# Editing a minibinder against diacylglycerol kinase

The target is diacylglycerol kinase from Gammaproteobacteria.

Target sequence: MATNLWTPQPKPLHPNQEIFAMIKSANIRWGVGFVMLASALTLTLFGMSQSQVASVNESHDEHEHSKHREYRSDKQGRMDYQQECGGCHLAYPARMLPAVSWATMMSNLSDHFGENAELPAPQVAIIARYLVTHSAQPGDRVLRRSTQTAPLRITELPYFIRQHDEIPMRMVKDNPEVGGFSNCNACHQNAATGDFDEDRVSIPGYGRQHF

Starting binder sequence: DIFLEFLKILFEAFEAQLKALRKAFLAPLRSTDSSDDGDKRIEKLLSIIQTYQKVLKILKKLIKELEQ

Backbone model:
């Protein structure tokens, strides 16, 4: 009687299984270390942020000294805004966007429309307070028909589009001295001082225009 | 792969907290508290926001390197 059936061959270890086991072991060590560091950092930063927000909502100050300090801080914020944010483009007037838009922008300067425009925290804080203090208010003309809560581009505001929709492309986009509607000071020569009066508009190469 | 997935979960947690911190940034700016202490609290909140941005940047770079 032949009962010589071979026992099944043991399955060889798959090469990927050995590599996978090695990767899992390294991942566990790194994962534990990162969990502990990240959890500690998250709890610390979150606790600090909640405390800071709650504390700022309380106020009990002397009014006269506070008004004098507020005036000087506001002037410094305006000057810093023009100096630091006016280097690459016009430092657009604060009244052109709502407060939430400025606060959003100033808390994300590391990604300012795809560029890093970070400044030191003390400087950002004083600029952001200036911008929020002088921002567009609910009901302002510049926000007419706006549905977006935090618009980040002035040229995308419905009011802005309405005010510029009759200007031919040859005078703006196809005009090398202008380039686009975001270049406000090409046509509004006193834009840096807040003058956007349409009676003082002059388009390079076309002079004063009536629309 | 477990470690990589953990890093992605951690990134998402930090990103959610950063978004919450940014939403909380507006209220102190509108406050009429112009005291020196009020200004310093705003600066500290902004410094925390900037730190979260740096941490997220590091995590994103690490995740990218591990995916290669």
């Amino acid at each position: 009687m032949a009962t010589n059936l071979w026992t099944p061959q043991p399955k060889p270890l798959h090469p990927n299984q050995e590599i996978f086991a090695m990767i899992k072991s390294a991942n566990i060590r790194w994962g534990v270390g990162f969990v502990m560091l990240a959890s500690a950092l998250t709890l610390t930063l979150f606790g600090m942020s909640q405390s800071q927000v709650a504390s700022v909502n309380e106020s009990h100050d002397e009014h006269e000294h506070s008004k004098h300090r507020e005036y000087r801080s506001d002037k410094q914020g305006r000057m810093d805004y023009q100096q630091e944010c006016g280097g690459c483009h016009l430092a657009y007037p604060a009244r052109m966007l709502p407060a939430v838009s400025w606060a959003t922008m100033m808390s994300n300067l590391s990604d300012h429309f795809g560029e890093n425009a970070e400044l030191p925290a003390p400087q950002v804080a004083i600029i952001a307070r200036y911008l929020v203090t002088h921002s567009a208010q609910p009901g302002d003309r510049v926000l007419r028909r706006s549905t977006q809560t935090a618009p980040l581009r002035i040229t995308e505001l419905p009011y802005f589009i309405r005010q510029h929709d009759e200007i031919p492309m040859r005078m703006v986009k196809d005009n090398p001295e202008v380039g686009g509607f975001s270049n406000c000071n090409a046509c509004h020569q006193n834009a840096a001082t807040g003058d956007f009066d349409e009676d003082r508009v002059s388009i390079p190469g076309y002079g004063r225009q009536h629309f | 792969d477990i470690f990589l997935e953990f890093l992605k979960i951690l990134f998402e947690a930090f990103e959610a907290q950063l978004k919450a911190l940014r939403k909380a940034f507006l209220a102190p700016l509108r406050s009429t508290d112009s005291s020196d202490d009020g200004d310093k609290r705003i600066e500290k909140l902004l410094s925390i926001i900037q730190t979260y941005q740096k941490v997220l940047k590091i995590l994103k770079k690490l995740i990218k390197e591990l995916e290669q």

All structures and binding outcomes here are computer predictions, not measurements.

## Helix 2 of the binder

Design 1 evaluates Glu43Asp. This binder is predicted to bind more weakly than the reference, the best design so far, which for now is the starting sequence. Both side chains rest against target Pro122. The charge stays while the reach shortens, but the contacts do not explain the loss. The edit is dropped.

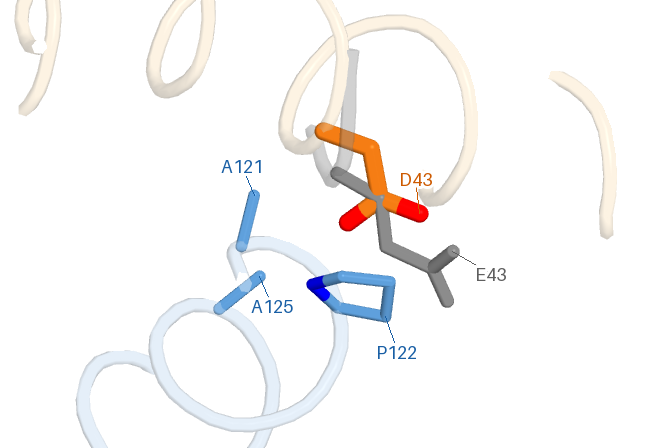
Glu43Asp, with the old side chain in gray, the new one in orange, and target Ala121, Pro122 and Ala125 in blue. Throughout, dashed lines are the polar contacts of just the one model drawn; some don't hold up in repeat predictions, and the text doesn't count them.

Think of design 2, Gln50Ala, as a neutral edit for predicted binding. The glutamine only grazes target Leu119, Ala121 and Val124, and alanine makes no lasting contact, so there is probably little to lose. A tie leaves the reference as it is.

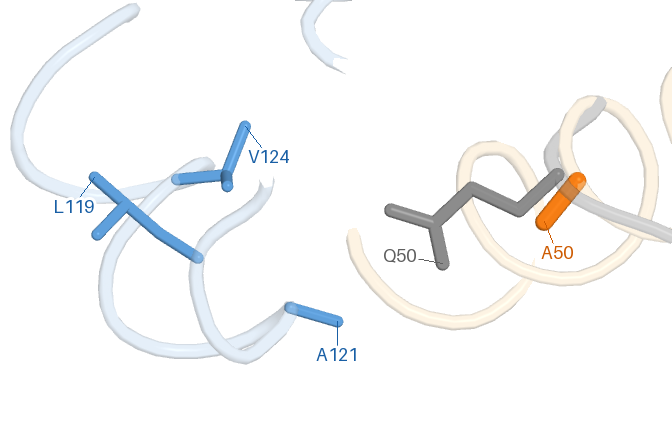
Gln50Ala beside target Leu119, Ala121 and Val124.

In design 3, Gln53Asn yields a binder expected to grip the target about as firmly as the reference. The shorter amide still hydrogen-bonds to the backbone of target Ser107, which suggests that either length can serve. Gln53 stays in the binder.

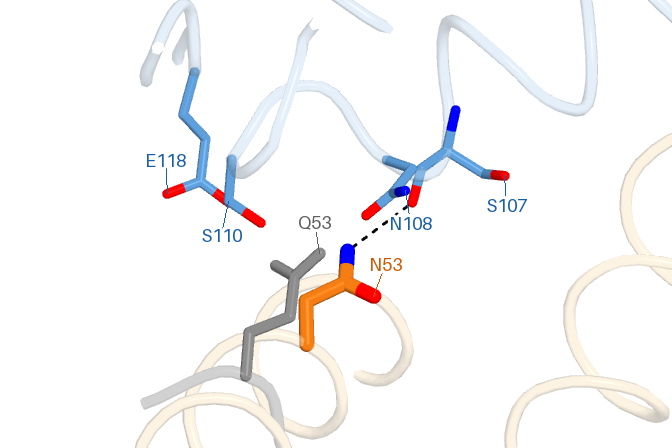
Gln53Asn with target Ser107, Asn108, Ser110 and Glu118.

Predicted binding with Ile42Phe, design 4, worsens sharply. The isoleucine sits against target Ala125, while the variant cannot be placed reliably on the target. A rigid aromatic ring may be too large for this spot against the target helix. The edit is discarded.

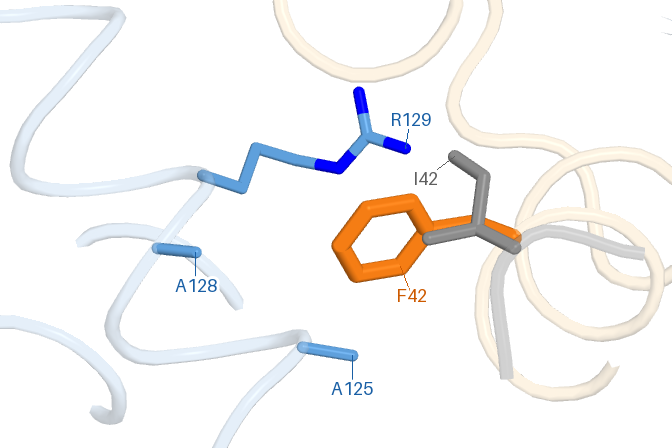
Ile42Phe near target Ala125, Ala128 and Arg129.

Following Arg41Tyr in design 5, the modelled complex shows essentially unchanged binding. Arginine skims target Gln52, Ser55 and Val56, whereas tyrosine lies against Ser49 and Gln52 and hydrogen-bonds to the side chain and backbone of Ser49. Meanwhile, binder Leu21 loses target Ser49 and binder Phe3 loses target Phe34, perhaps cancelling the gain. The reference stands.

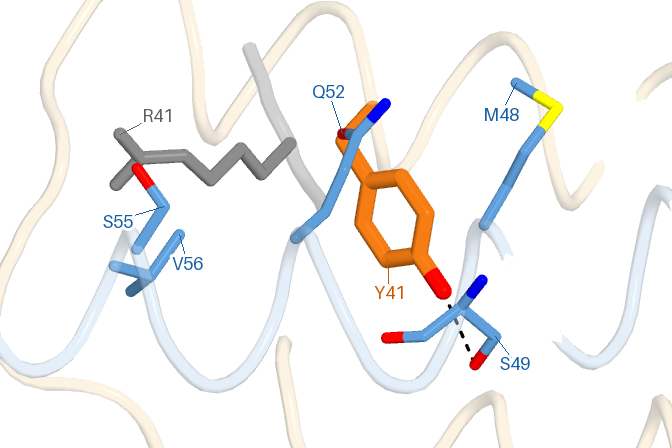
Arg41Tyr among target Ser49, Gln52, Ser55 and Val56.

## Both helices and the connecting loop

With Arg22Ile and Ser35Gly, design 6 is predicted to hold the target far less firmly. In the reference, binder Arg22 hydrogen-bonds to target Asn108 and the Ser107 backbone, while Ser35 in the binder's loop brushes target Arg69. The variant has no dependable bound structure. Isoleucine cannot make those side-chain bonds and glycine may loosen the loop, but the effects cannot be separated. Neither edit is kept.

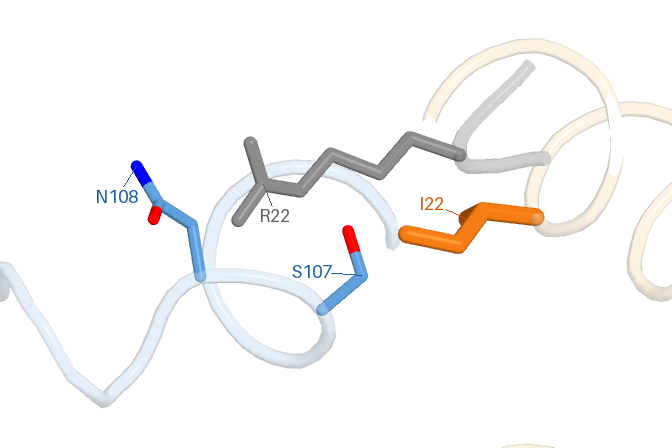
Arg22Ile, with the variant laid onto the earlier design's pose, beside target Ser107 and Asn108.

Design 7 evaluates Phe6Leu, early in helix 1. This binder is computed to bind about as strongly as the reference. Phenylalanine touches target Phe34 and Val35, and leucine retains only Val35. A smaller hydrophobic side chain seems sufficient, though it is not carried forward.

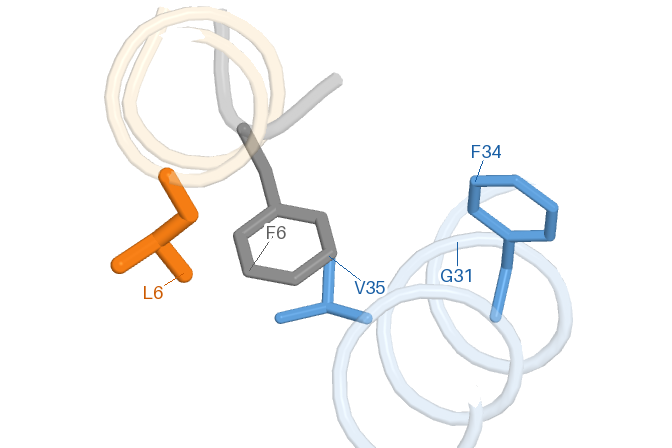
Phe6Leu with target Gly31, Phe34 and Val35.

Think of design 8, Leu29Ile with Ile48Trp, as a downgrade to predicted binding. Binder Ile29 keeps the leucine's contacts with target Ala128 and Val132 but loses Arg129. Binder position 48, formerly touching only target Met48, spreads onto Leu45, Ser49 and Gln52. Binder Tyr52 loses target Leu45, and binder Arg22 loses its bond to the target's Ser107 backbone. The tryptophan may displace useful packing, or the isoleucine's branching may fit poorly. Both are dropped.

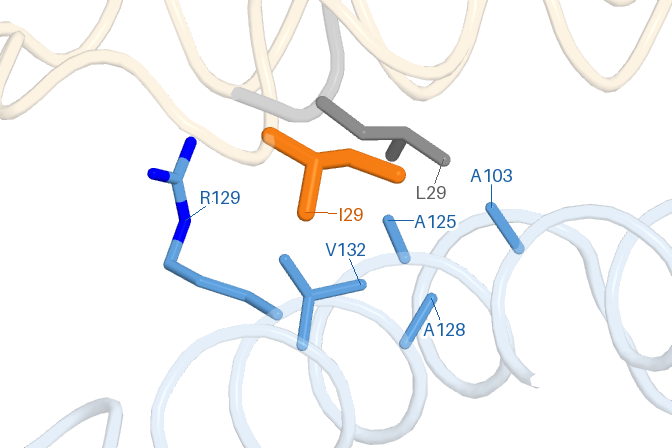
Leu29Ile near target Ala128, Arg129 and Val132.

In design 9, Arg41Ala with Gln53Leu yields a binder predicted to grip less firmly than the reference. Binder position 41 remains marginal. Leu53 leans on target Asn108 but cannot replace the glutamine's hydrogen bond to the Ser107 backbone. The binder shifts, and its Arg22 trades bonds to target Asn108 and the Ser107 backbone for bonding to the Ser107 side chain. Disruption of this polar network is a plausible cause, though neither edit is tested alone. The reference is retained.

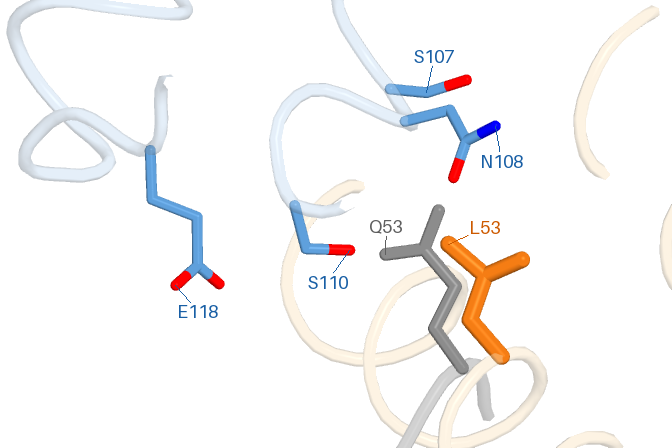
Gln53Leu beside target Ser107 and Asn108.

Computed binding with Phe25Met, design 10, roughly holds. The ring lies against target Ala103, Ser107 and Ala128, whereas methionine only brushes Ala103 and Ser107. New contacts from binder Arg22 to target Thr104 and Ser107 may compensate. The edit is not adopted.

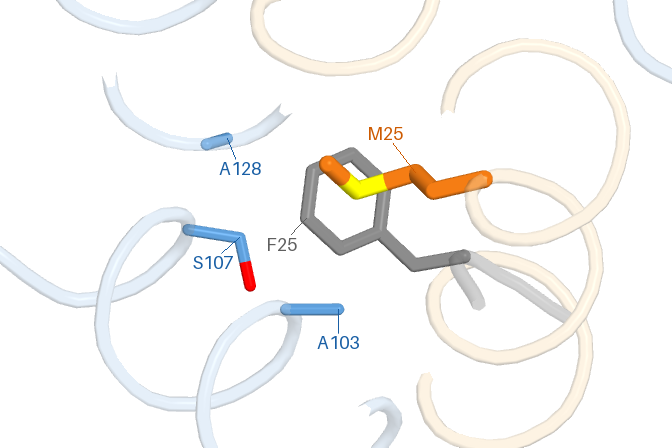
Phe25Met facing target Ala103, Ser107 and Ala128.

Following Glu43Phe in design 11, the complex shows impaired predicted binding. The ring keeps the glutamate's contact with target Pro122 and adds Ala125, so the contacts alone do not account for the decline. Covering more surface is evidently not enough, and the edit is dropped.

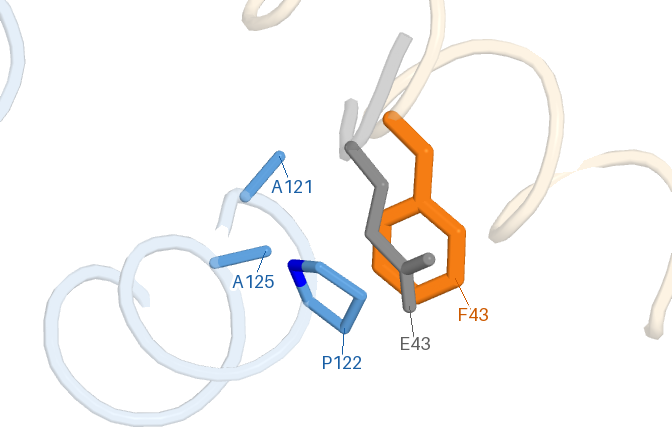
Glu43Phe with target Ala121, Pro122 and Ala125.

With Gln17Leu, design 12 is expected to hold the target about as firmly as the reference. Glutamine rests on target Phe46, while leucine finds no steady partner. The binder shifts, and its helix 1 gives up contacts with target Phe34, Thr42 and Ser49, suggesting that this stretch tolerates some rearrangement. The reference stays.

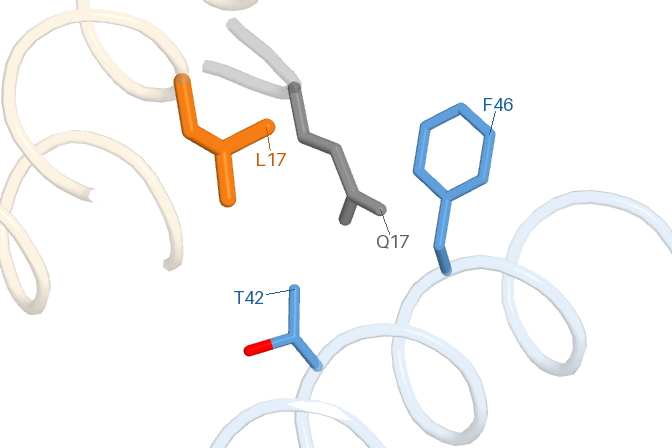
Gln17Leu near target Thr42 and Phe46.

## The target surface around Ser107 and Ala121

Design 13 evaluates Leu46Tyr. This binder is predicted to bind more strongly than the reference. Tyrosine keeps the leucine's contacts with target Ala121 and Val124 and also reaches Ser107, so the longer side chain may help by spanning neighboring target helices. Binder Phe25 gains target Met106, and binder Gln50 hydrogen-bonds to target Glu118, although binder Arg22 and Gln53 release the target's Ser107 backbone. This design becomes the reference.

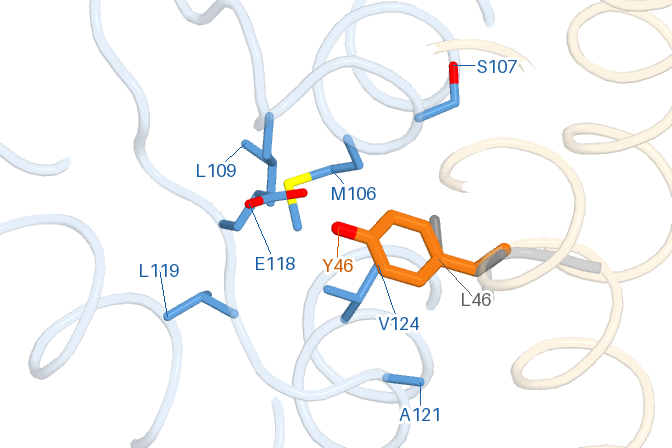
Leu46Tyr among target Met106, Ser107, Glu118, Ala121 and Val124.

Think of design 14, Phe25Trp, as an upgrade to predicted binding. Tryptophan retains the phenylalanine's contacts with target Ala103, Met106, Ser107 and Ala128, and extends to Val124. Its broader ring probably fills more of the space left by the small alanine and serine side chains. The binder shifts: its Arg22 leaves target Asn108 for Thr104, its Arg30 meets target Val132, and its Gln50 bonds to the target's Ser107 backbone. Trp25 joins Tyr46 in the reference.

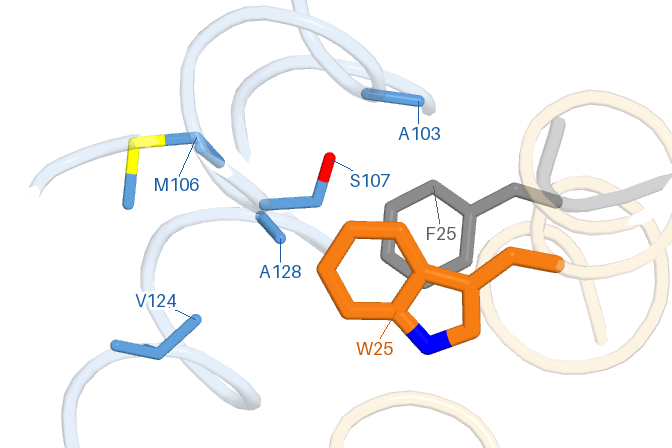
Phe25Trp with target Ala103, Met106, Ser107, Val124 and Ala128.

In design 15, Asp39Glu with Glu43Ile yields a binder modelled to grip more firmly than the reference. Binder Asp39 forms a salt bridge with target Arg129, while Glu39 merely skims target Pro122 and Ala125. Binder Ile43 touches target Ala121 and Pro122, as the glutamate does. A compact hydrophobic side chain may suit this nonpolar patch better than an acid or a bulky ring, which would fit designs 1 and 11. Neither edit can be credited alone, and both enter the reference.

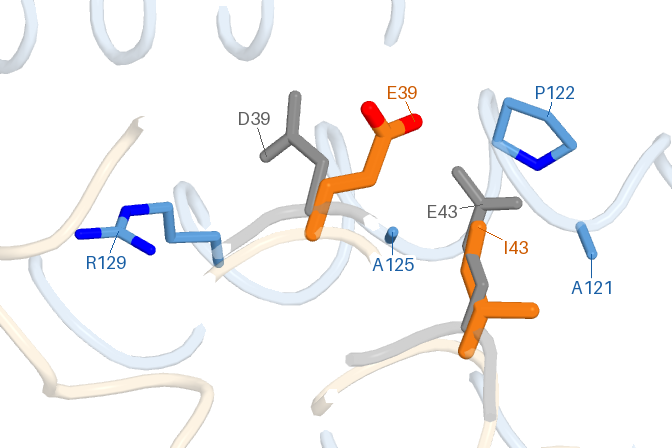
Glu43Ile and Asp39Glu near target Ala121, Pro122, Ala125 and Arg129.

Predicted binding with Arg22Ile and Leu45Ile, design 16, stays about level. Binder position 22 loses its hydrogen bond to target Ser107 but keeps touching Thr104 and settles against Ala103 and Ser107. Binder Ile45 reaches target Val56, where leucine has no steady contact, while binder Pro28 loses that same residue. Unlike in design 6, Ile22 is tolerated, possibly because the partner edit or the surrounding packing differs. Neither edit is kept.

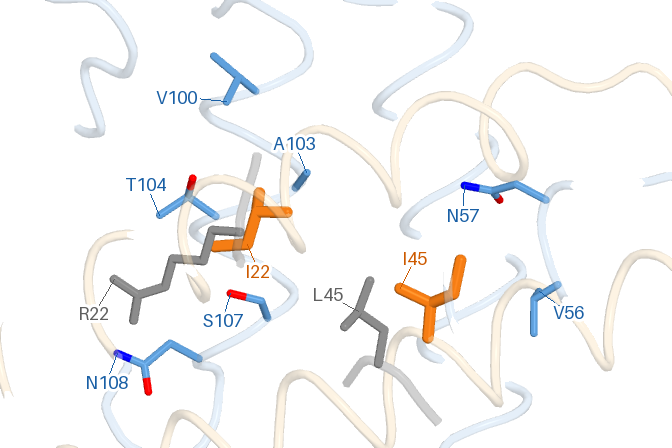
Arg22Ile and Leu45Ile with target Val56, Ala103, Thr104 and Ser107.

## The whole interface

The best overall is design 15, which carries Phe25Trp, Asp39Glu, Glu43Ile and Leu46Tyr. It is predicted to bind far better than the start, and its interface is modelled with confidence.

Final binder sequence: DIFLEFLKILFEAFEAQLKALRKAWLAPLRSTDSSDDGEKRIIKLYSIIQTYQKVLKILKKLIKELEQ

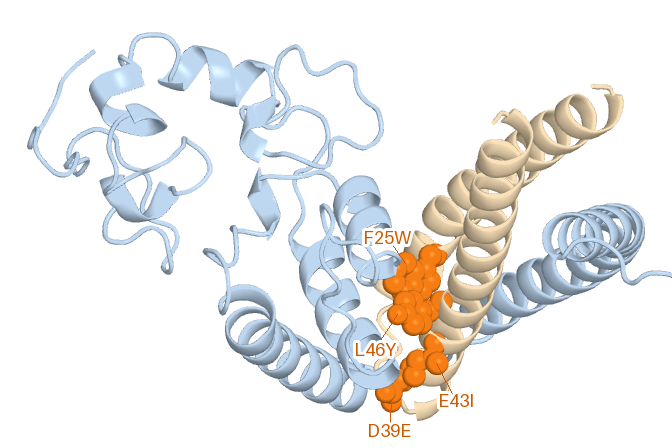
The final complex, with the target in pale blue, the binder in pale orange, and side chains that differ from the start as orange spheres.

The predictions favor large aromatic side chains across the target helices bearing Ser107 and Val124: tryptophan at binder position 25 and tyrosine at 46. Around them, the favored design uses aliphatic packing, with binder Leu26 and Leu29 on target Val132, binder Ile42 on target Ala125, and binder Ile43, tested only alongside Glu39, on target Ala121 and Pro122.

Polar side chains border this core. Binder Arg22, Gln50 and Gln53 hydrogen-bond to target Ser107, though these bonds shift between designs, and the binder's loop bonds to target Arg129. Farther away, hydrophobic binder residues Phe6, Leu7 and Leu10 cover target Phe34 and Val35.

The predictions argue against phenylalanine at binder position 42 above all, and against aspartate or phenylalanine at 43. They also disfavor Arg22Ile with Ser35Gly strongly, and the pairs Leu29Ile with Ile48Trp and Arg41Ala with Gln53Leu less severely. Added bulk appears to pay where the target has room for it, as at binder positions 25 and 46.